# Tuning a minibinder against a Marinomonas polyketide cyclase

The target is a polyketide cyclase from an unclassified Marinomonas, possibly a single domain of it: MIPLTNVSLSIEQDIDTVFAYATNLENYANWFEGVIDIKSANNLGQFELGKTYQETLLINGQQAMLTIQVHECSQPNLFVTQGDLAGFLPQMAMSFERLAEQETLFHLAYASRETTIAKDDAFLTPLKADLTVRAQKAVLNLKSILESN

The starting design is a 63-residue minibinder: DEVVKRKRVPVADARGSGGTVRPTADGDPNAVEVVYTRSDYERIASRLPPRLRKVASLFFLNR

Computed backbone of the complex, before any changes:
């Protein structure tokens, strides 16, 4: 798997509240700029393996759609989804660590399962840079939302 | 040759980036700007498996 970016920060909120909000992916458009819309696509709960969403992204002024599926969910510590964006095969992983009763360390990581391009730095370098900027902004937005309660 | 993308990257990532490396406008010694022309994009895309060229267009080109 090719790592693309990972970001983390502390959120002044209990881990169960952070987990429930962040892993409800219908909230994703509220905090991750570039996610225009994301809707449940099957009749499973947000913590169930195989839960599926239809996601619409805006990338460089272009819309792209993908289906994402919950791959791992170990409440309240780990949530992993996988999708297929025109063969790019993204994985998103959220991890959560209780630092104190009202303090959670949140990690957001993106990777690609398309290993045939693992050494293509000319392609990957600008992609990783773009995604890092978006992810850094996204976790600050998430922090702001969860701390406004 | 039209510029299609500019990205600020750490100096360590400039090697192998596939574009033209320039100093950043703010003079940060730990970062560079990498500039990609249409020709750079075409070369980068041509080296990908054909099935991935659509995603390269998505990440490199503006609309």
């Amino acid at each position: 798997m090719i790592p693309l970016t990972n970001v983390s920060l502390s959120i002044e909120q209990d881990i169960d509240t952070v987990f429930a909000y962040a892993t409800n992916l219908e909230n994703y458009a509220n905090w991750f700029e570039g996610v225009i819309d994301i809707k449940s696509a099957n009749n499973l709960g947000q913590f169930e393996l195989g839960k599926t969403y239809q996601e619409t992204l805006l990338i460089n002024g272009q819309q792209a759609m993908l289906t994402i599926q919950v791959h791992e969910c170990s409440q309240p510590n780990l949530f992993v989804t996988q999708g297929d964006l025109a063969g790019f095969l993204p994985q998103m992983a959220m991890s959560f660590e209780r630092l104190a009763e009202q303090e959670t360390l949140f990690h957001l990581a993106y990777a690609s399962r398309e290993t045939t391009i693992a050494k293509d730095d000319a392609f990957l370098t600008p992609l990783k840079a773009d995604l890092t900027v978006r992810a850094q902004k996204a976790v600050l937005n998430l922090k702001s939302i969860l701390e406004s309660n | 040759d039209e510029v299609v993308k500019r990205k600020r990257v750490p100096v360590a990532d400039a090697r192998g980036s596939g574009g033209t490396v320039r100093p950043t406008a703010d003079g940060d010694p730990n970062a560079v700007e990498v500039v990609y022309t249409r020709s750079d994009y075409e070369r980068i895309a041509s080296r990908l498996p054909p099935r991935l060229r659509k995603v390269a267009s998505l990440f490199f080109l503006n609309r």

The site spans a target helix carrying A122, F123, T125, P126 and L127, flanked by acidic D120, D121 and D130. Beside it lie I117, the L85–F88 loop and a strand-and-loop segment running from I59 to A64. All structures and binding effects here are computational predictions, with no experiments behind them.

Each variant is made from and compared with the parent, the best design so far. Edited residues always belong to the binder.

## The first strand and the loops

R8M replaces a strand arginine that only grazes target A129. The variant is predicted to bind worse than the parent. Methionine is just as peripheral, and binder K5 slips off target P126, but the contacts offer no clear explanation.

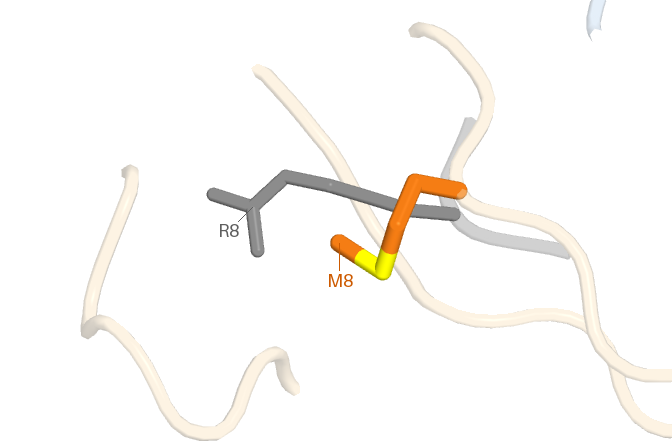
R8M has no target residue near enough to draw; close-ups show old side chains in gray, new ones in orange and target residues in blue. These views use one predicted model apiece and draw its polar contacts as dashes; the text counts only contacts that most of the models share.

V9F/D13V/L48F/N62Q alters V9 and L48, which rest on target T125 and F123, and D13 and N62, which brush target T125 and N60. Predicted binding trails the parent's by far. No reliable pose emerges, and the loss cannot be assigned to one edit.

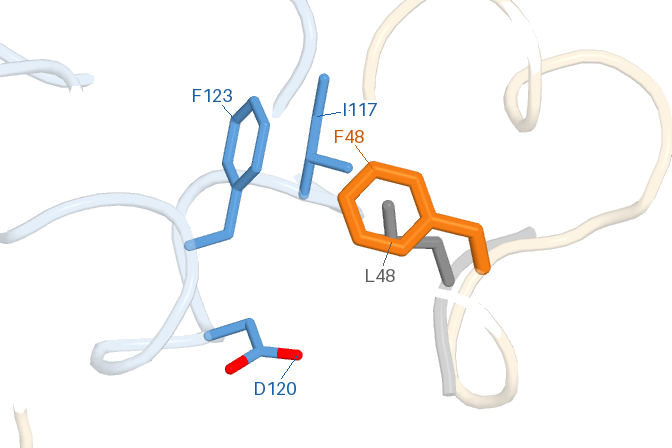
L48F with target I117, D120 and F123.

G16D adds a side chain to a loop glycine whose backbone hydrogen-bonds to that of target A122. Computed binding is essentially unchanged. The bond survives, and the aspartate lies against target D121, where added contact may offset the repulsion between like charges.

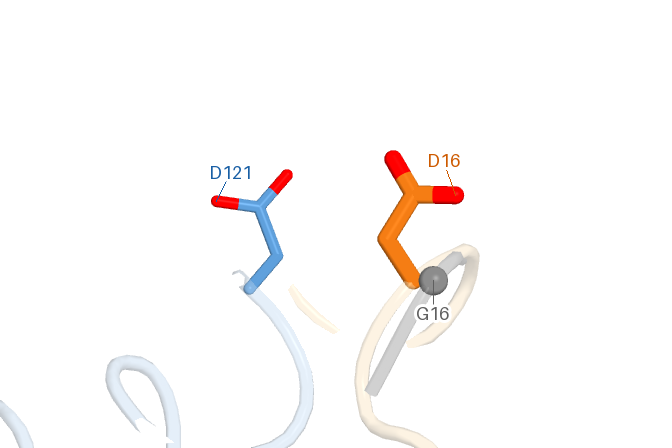
G16D with target D121.

## The second helix and the tail

N62S shortens a tail residue that scarcely reaches target N60. The variant behaves as an improved binder in the model and becomes the parent. Serine hardly touches N60 either, but binder F59 gains contact with target F123 while binder L58 leaves target A64. The benefit may be indirect, through how the helix settles.

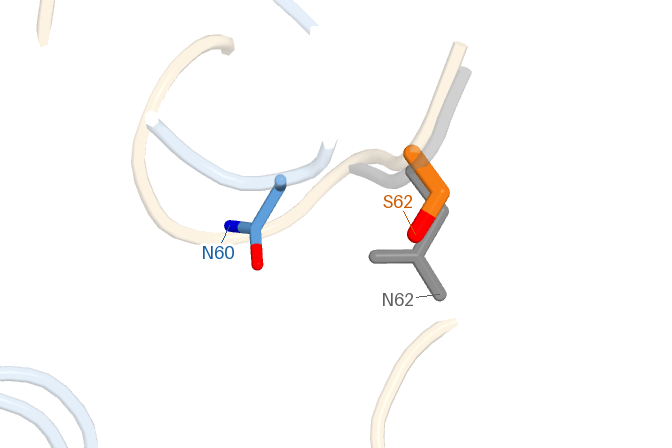
N62S with target N60.

F59Y adds a hydroxyl to a ring that sits among target I59, F123 and L127, with its backbone bonded to target N60. The target is expected to be bound far worse. Tyrosine reaches target D130 and hydrogen-bonds to target R134, but both it and binder F60 lose F123. The new polar bond probably repays little of the lost aromatic packing.

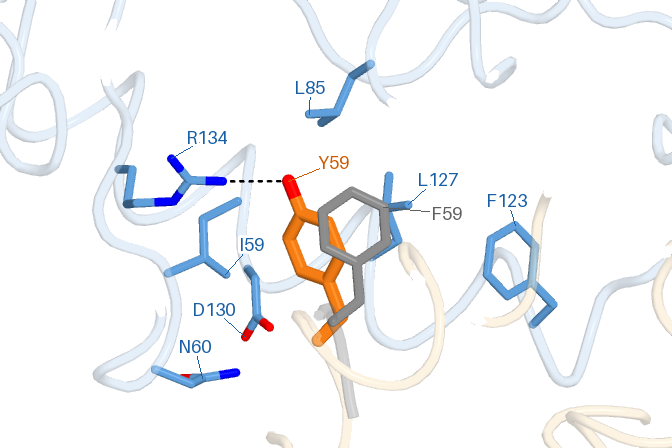
F59Y with target I59, N60, L85, F123, L127, D130 and R134.

A56M enlarges a helix residue lying on target F123. Predicted binding resembles the parent's. Methionine keeps that contact, and binder P49 gains target I117, but binder G16 loses its bond to target A122. The extra bulk seems to trade one contact for another.

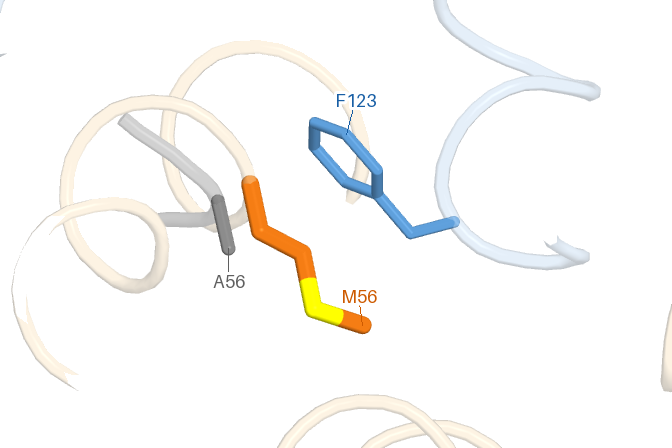
A56M with target F123.

## Around the target helix

K5T removes a strand lysine that lies on target P126 and forms a salt bridge with target D130. Computed binding improves, and the edit is carried forward. Threonine makes no steady target contact, but binder Y41 now meets target P126, binder R51 hydrogen-bonds to target T116 and binder L58 regains target A64. The salt bridge is evidently dispensable, perhaps because exposed ion pairs gain little over contact with water.

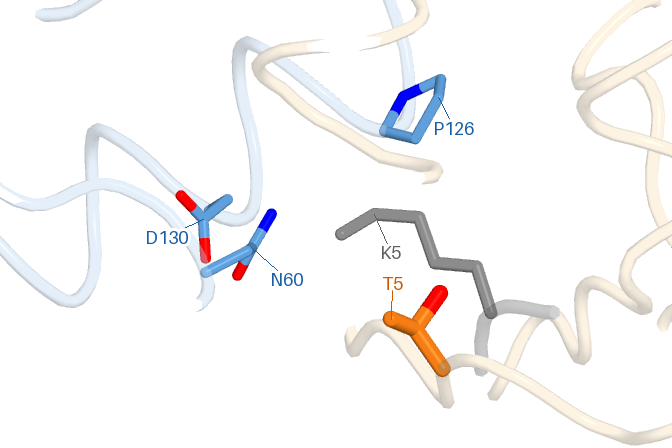
K5T with target N60, P126 and D130.

G18W/L48A/P49Q/F60M changes G18, which skims target A122, and P49, which skims target T116 and I117. It also replaces L48, on target F123, and F60, on target F123, P126 and L127. The variant is modelled as a severely compromised binder, with no dependable pose. Thinning the cover over F123 is a plausible cause, though no edit is isolated.

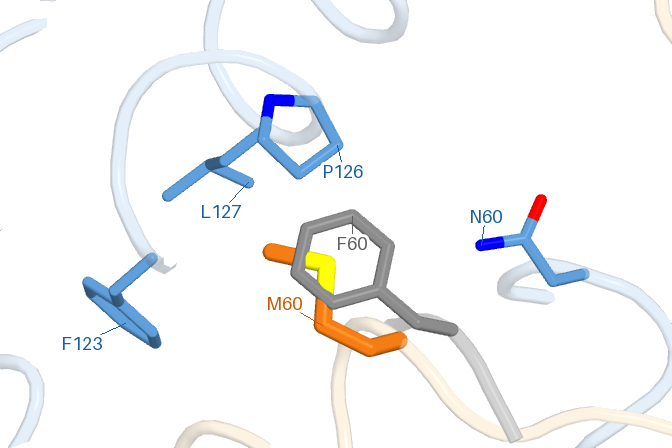
F60M with target N60, F123, P126 and L127.

## The rim of the hydrophobic patch

S62P replaces a serine that, in the present parent, touches and hydrogen-bonds to target Q62. The target is predicted to be bound less well. Proline merely brushes target N60. Lacking both a hydroxyl and a backbone NH, it cannot donate a hydrogen bond, and its rigidity may also suit the tail poorly.

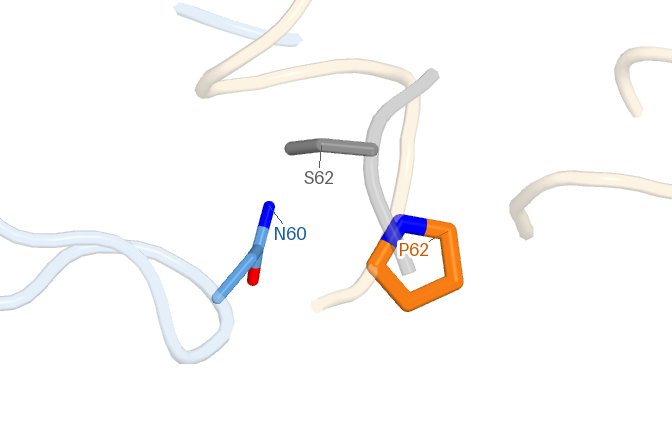
S62P with target N60, the old binder overlaid on the new pose.

R47S trims an arginine of the first helix that has no steady target partner. Modelled binding is about level with the parent's. Serine only grazes target D120, so the position probably contributes little here.

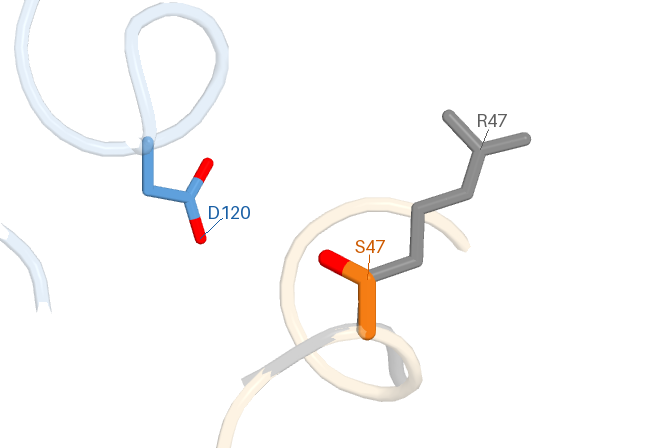
R47S with target D120.

L58V shortens a leucine nestled among target I59, Q62, A64 and L85. Computed binding is reduced. Of those, valine keeps only I59, along with a backbone bond to target N60. It probably lacks the reach to fill this recess, and its β-branching is less favorable in a helix.

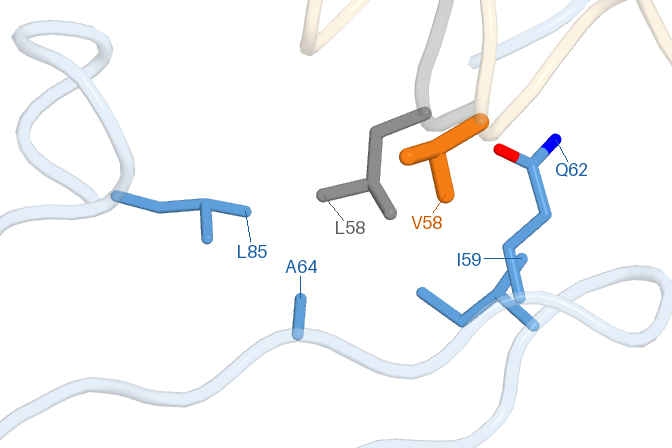
L58V with target I59, Q62, A64 and L85.

G16N returns to the glycine bonded to the backbone of target A122. The variant is predicted to be equivalent to the parent. The bond persists and nothing else shifts. As with aspartate, this suggests that the main chain does the work.

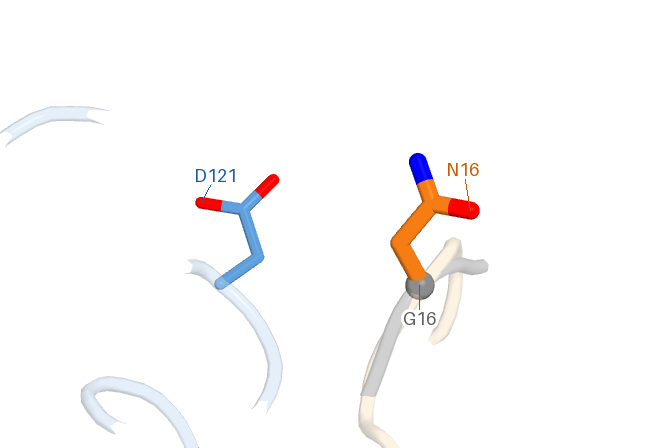
G16N with target D121.

L48S puts a small polar residue in place of a leucine resting on target F123. The target is expected to be bound about as well as before. Serine nearly loses F123, but binder P49 and L52 pick up target I117, which may compensate.

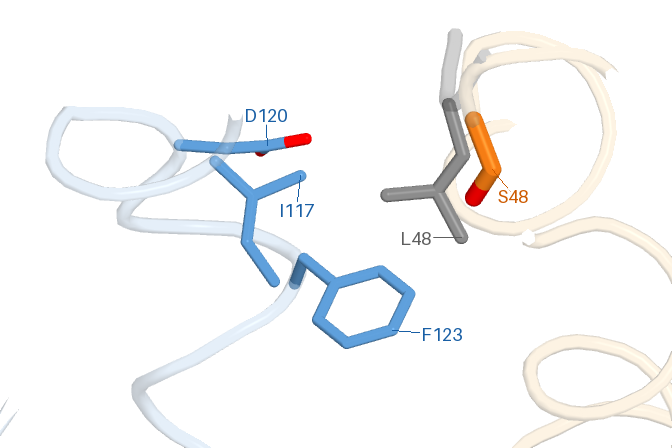
L48S with target I117, D120 and F123.

## Across the binding face

S17M/Y36K/L58A/S62K changes S17 on target T125, Y36 on target P126, L58 in its recess and S62, bonded to target Q62. Predicted binding falls far behind the parent's, and no credible pose is found. Shortening L58 is a suspect, given the valine result, but the other edits could matter as much.

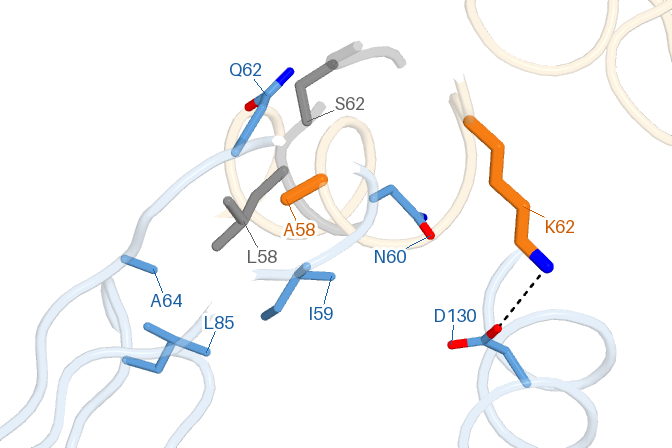
L58A and S62K with target I59, N60, Q62, A64, L85 and D130.

K7L/V55I/F59Y/S62A replaces K7, which lies on target P126 and A129 and pairs with target D130, and V55, on target A86 and F88. It also changes F59, now among target I59, L85, F88, F123 and L127, and the Q62-bonded S62. Computed binding is weaker. Leucine lies along the target helix, and isoleucine reaches target L85 and F123, but alanine loses the hydrogen bond. Tyrosine again leaves F123 for D130, echoing its behavior alone, though the blame cannot be apportioned.

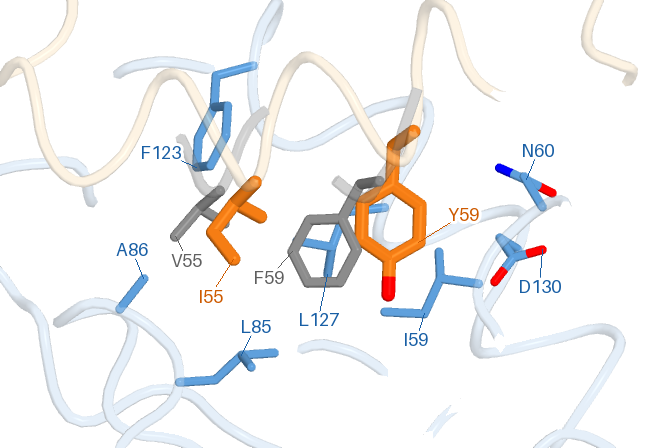
F59Y and V55I with target I59, N60, L85, A86, F123, L127 and D130.

K7A/G16N/S17A/L52M alters K7, paired with target D130, G16, bonded to target A122, S17, on target T125, and L52, on target G87 and E114. The variant is modelled as an improved binder and becomes the parent. A7 gives up the salt bridge, N16 keeps the backbone bond and touches target D121, and A17 stays on T125. M52 spreads over target G87, F88, I117 and F123, and binder R47 pairs with target D120. Flexible methionine filling a hydrophobic corner is an attractive explanation, but only G16N has been tested alone, with no clear effect.

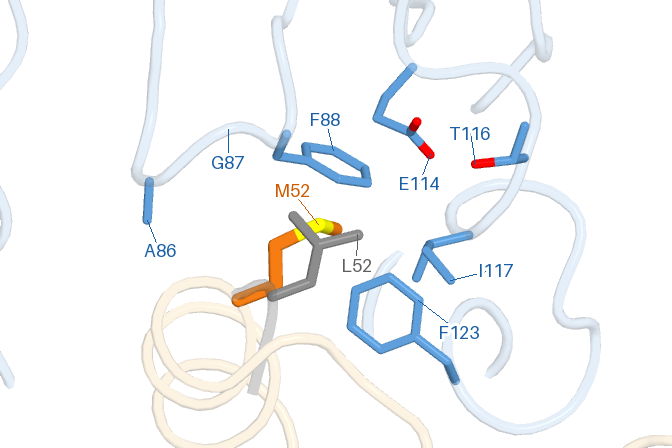
L52M with target A86, G87, F88, E114, T116, I117 and F123.

## What the target wants

The best design overall carries K5T/K7A/G16N/S17A/L52M/N62S and is predicted to bind far better than the start, with a confidently modelled interface: DEVVTRARVPVADARNAGGTVRPTADGDPNAVEVVYTRSDYERIASRLPPRMRKVASLFFLSR

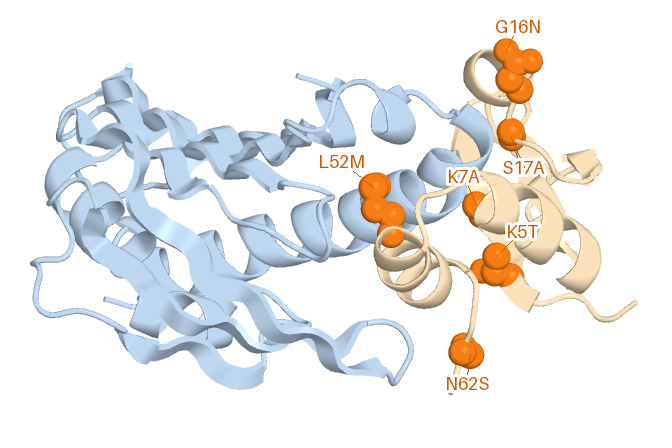
The final complex, with the target pale blue, the binder pale orange and side chains that differ from the start as orange spheres.

The predictions favor a hydrophobic face built around target F123, covered by binder I44, L48, M52, V55, A56 and F60. Binder F59 adds a nonpolar ring against target I59 and L127, and position 58 needs leucine's reach toward target Q62 and A64. Binder A17 and Y36 lie along the target helix at T125, with Y36 also on P126.

Backbone hydrogen bonds secure the edges, from binder 16 to target A122 and from the binder's second helix and tail to target N60 and Q62. Serine is the favored residue among those tried at binder 62. Neither lysine salt bridge to target D130 is needed, and binder positions 16, 47, 48 and 56 tolerate the single edits tried.

The models argue against tyrosine at 59, a shorter side chain at 58, proline at 62 and, for unclear reasons, methionine at 8. Replacing several well-packed residues at once also risks losing the predicted pose altogether.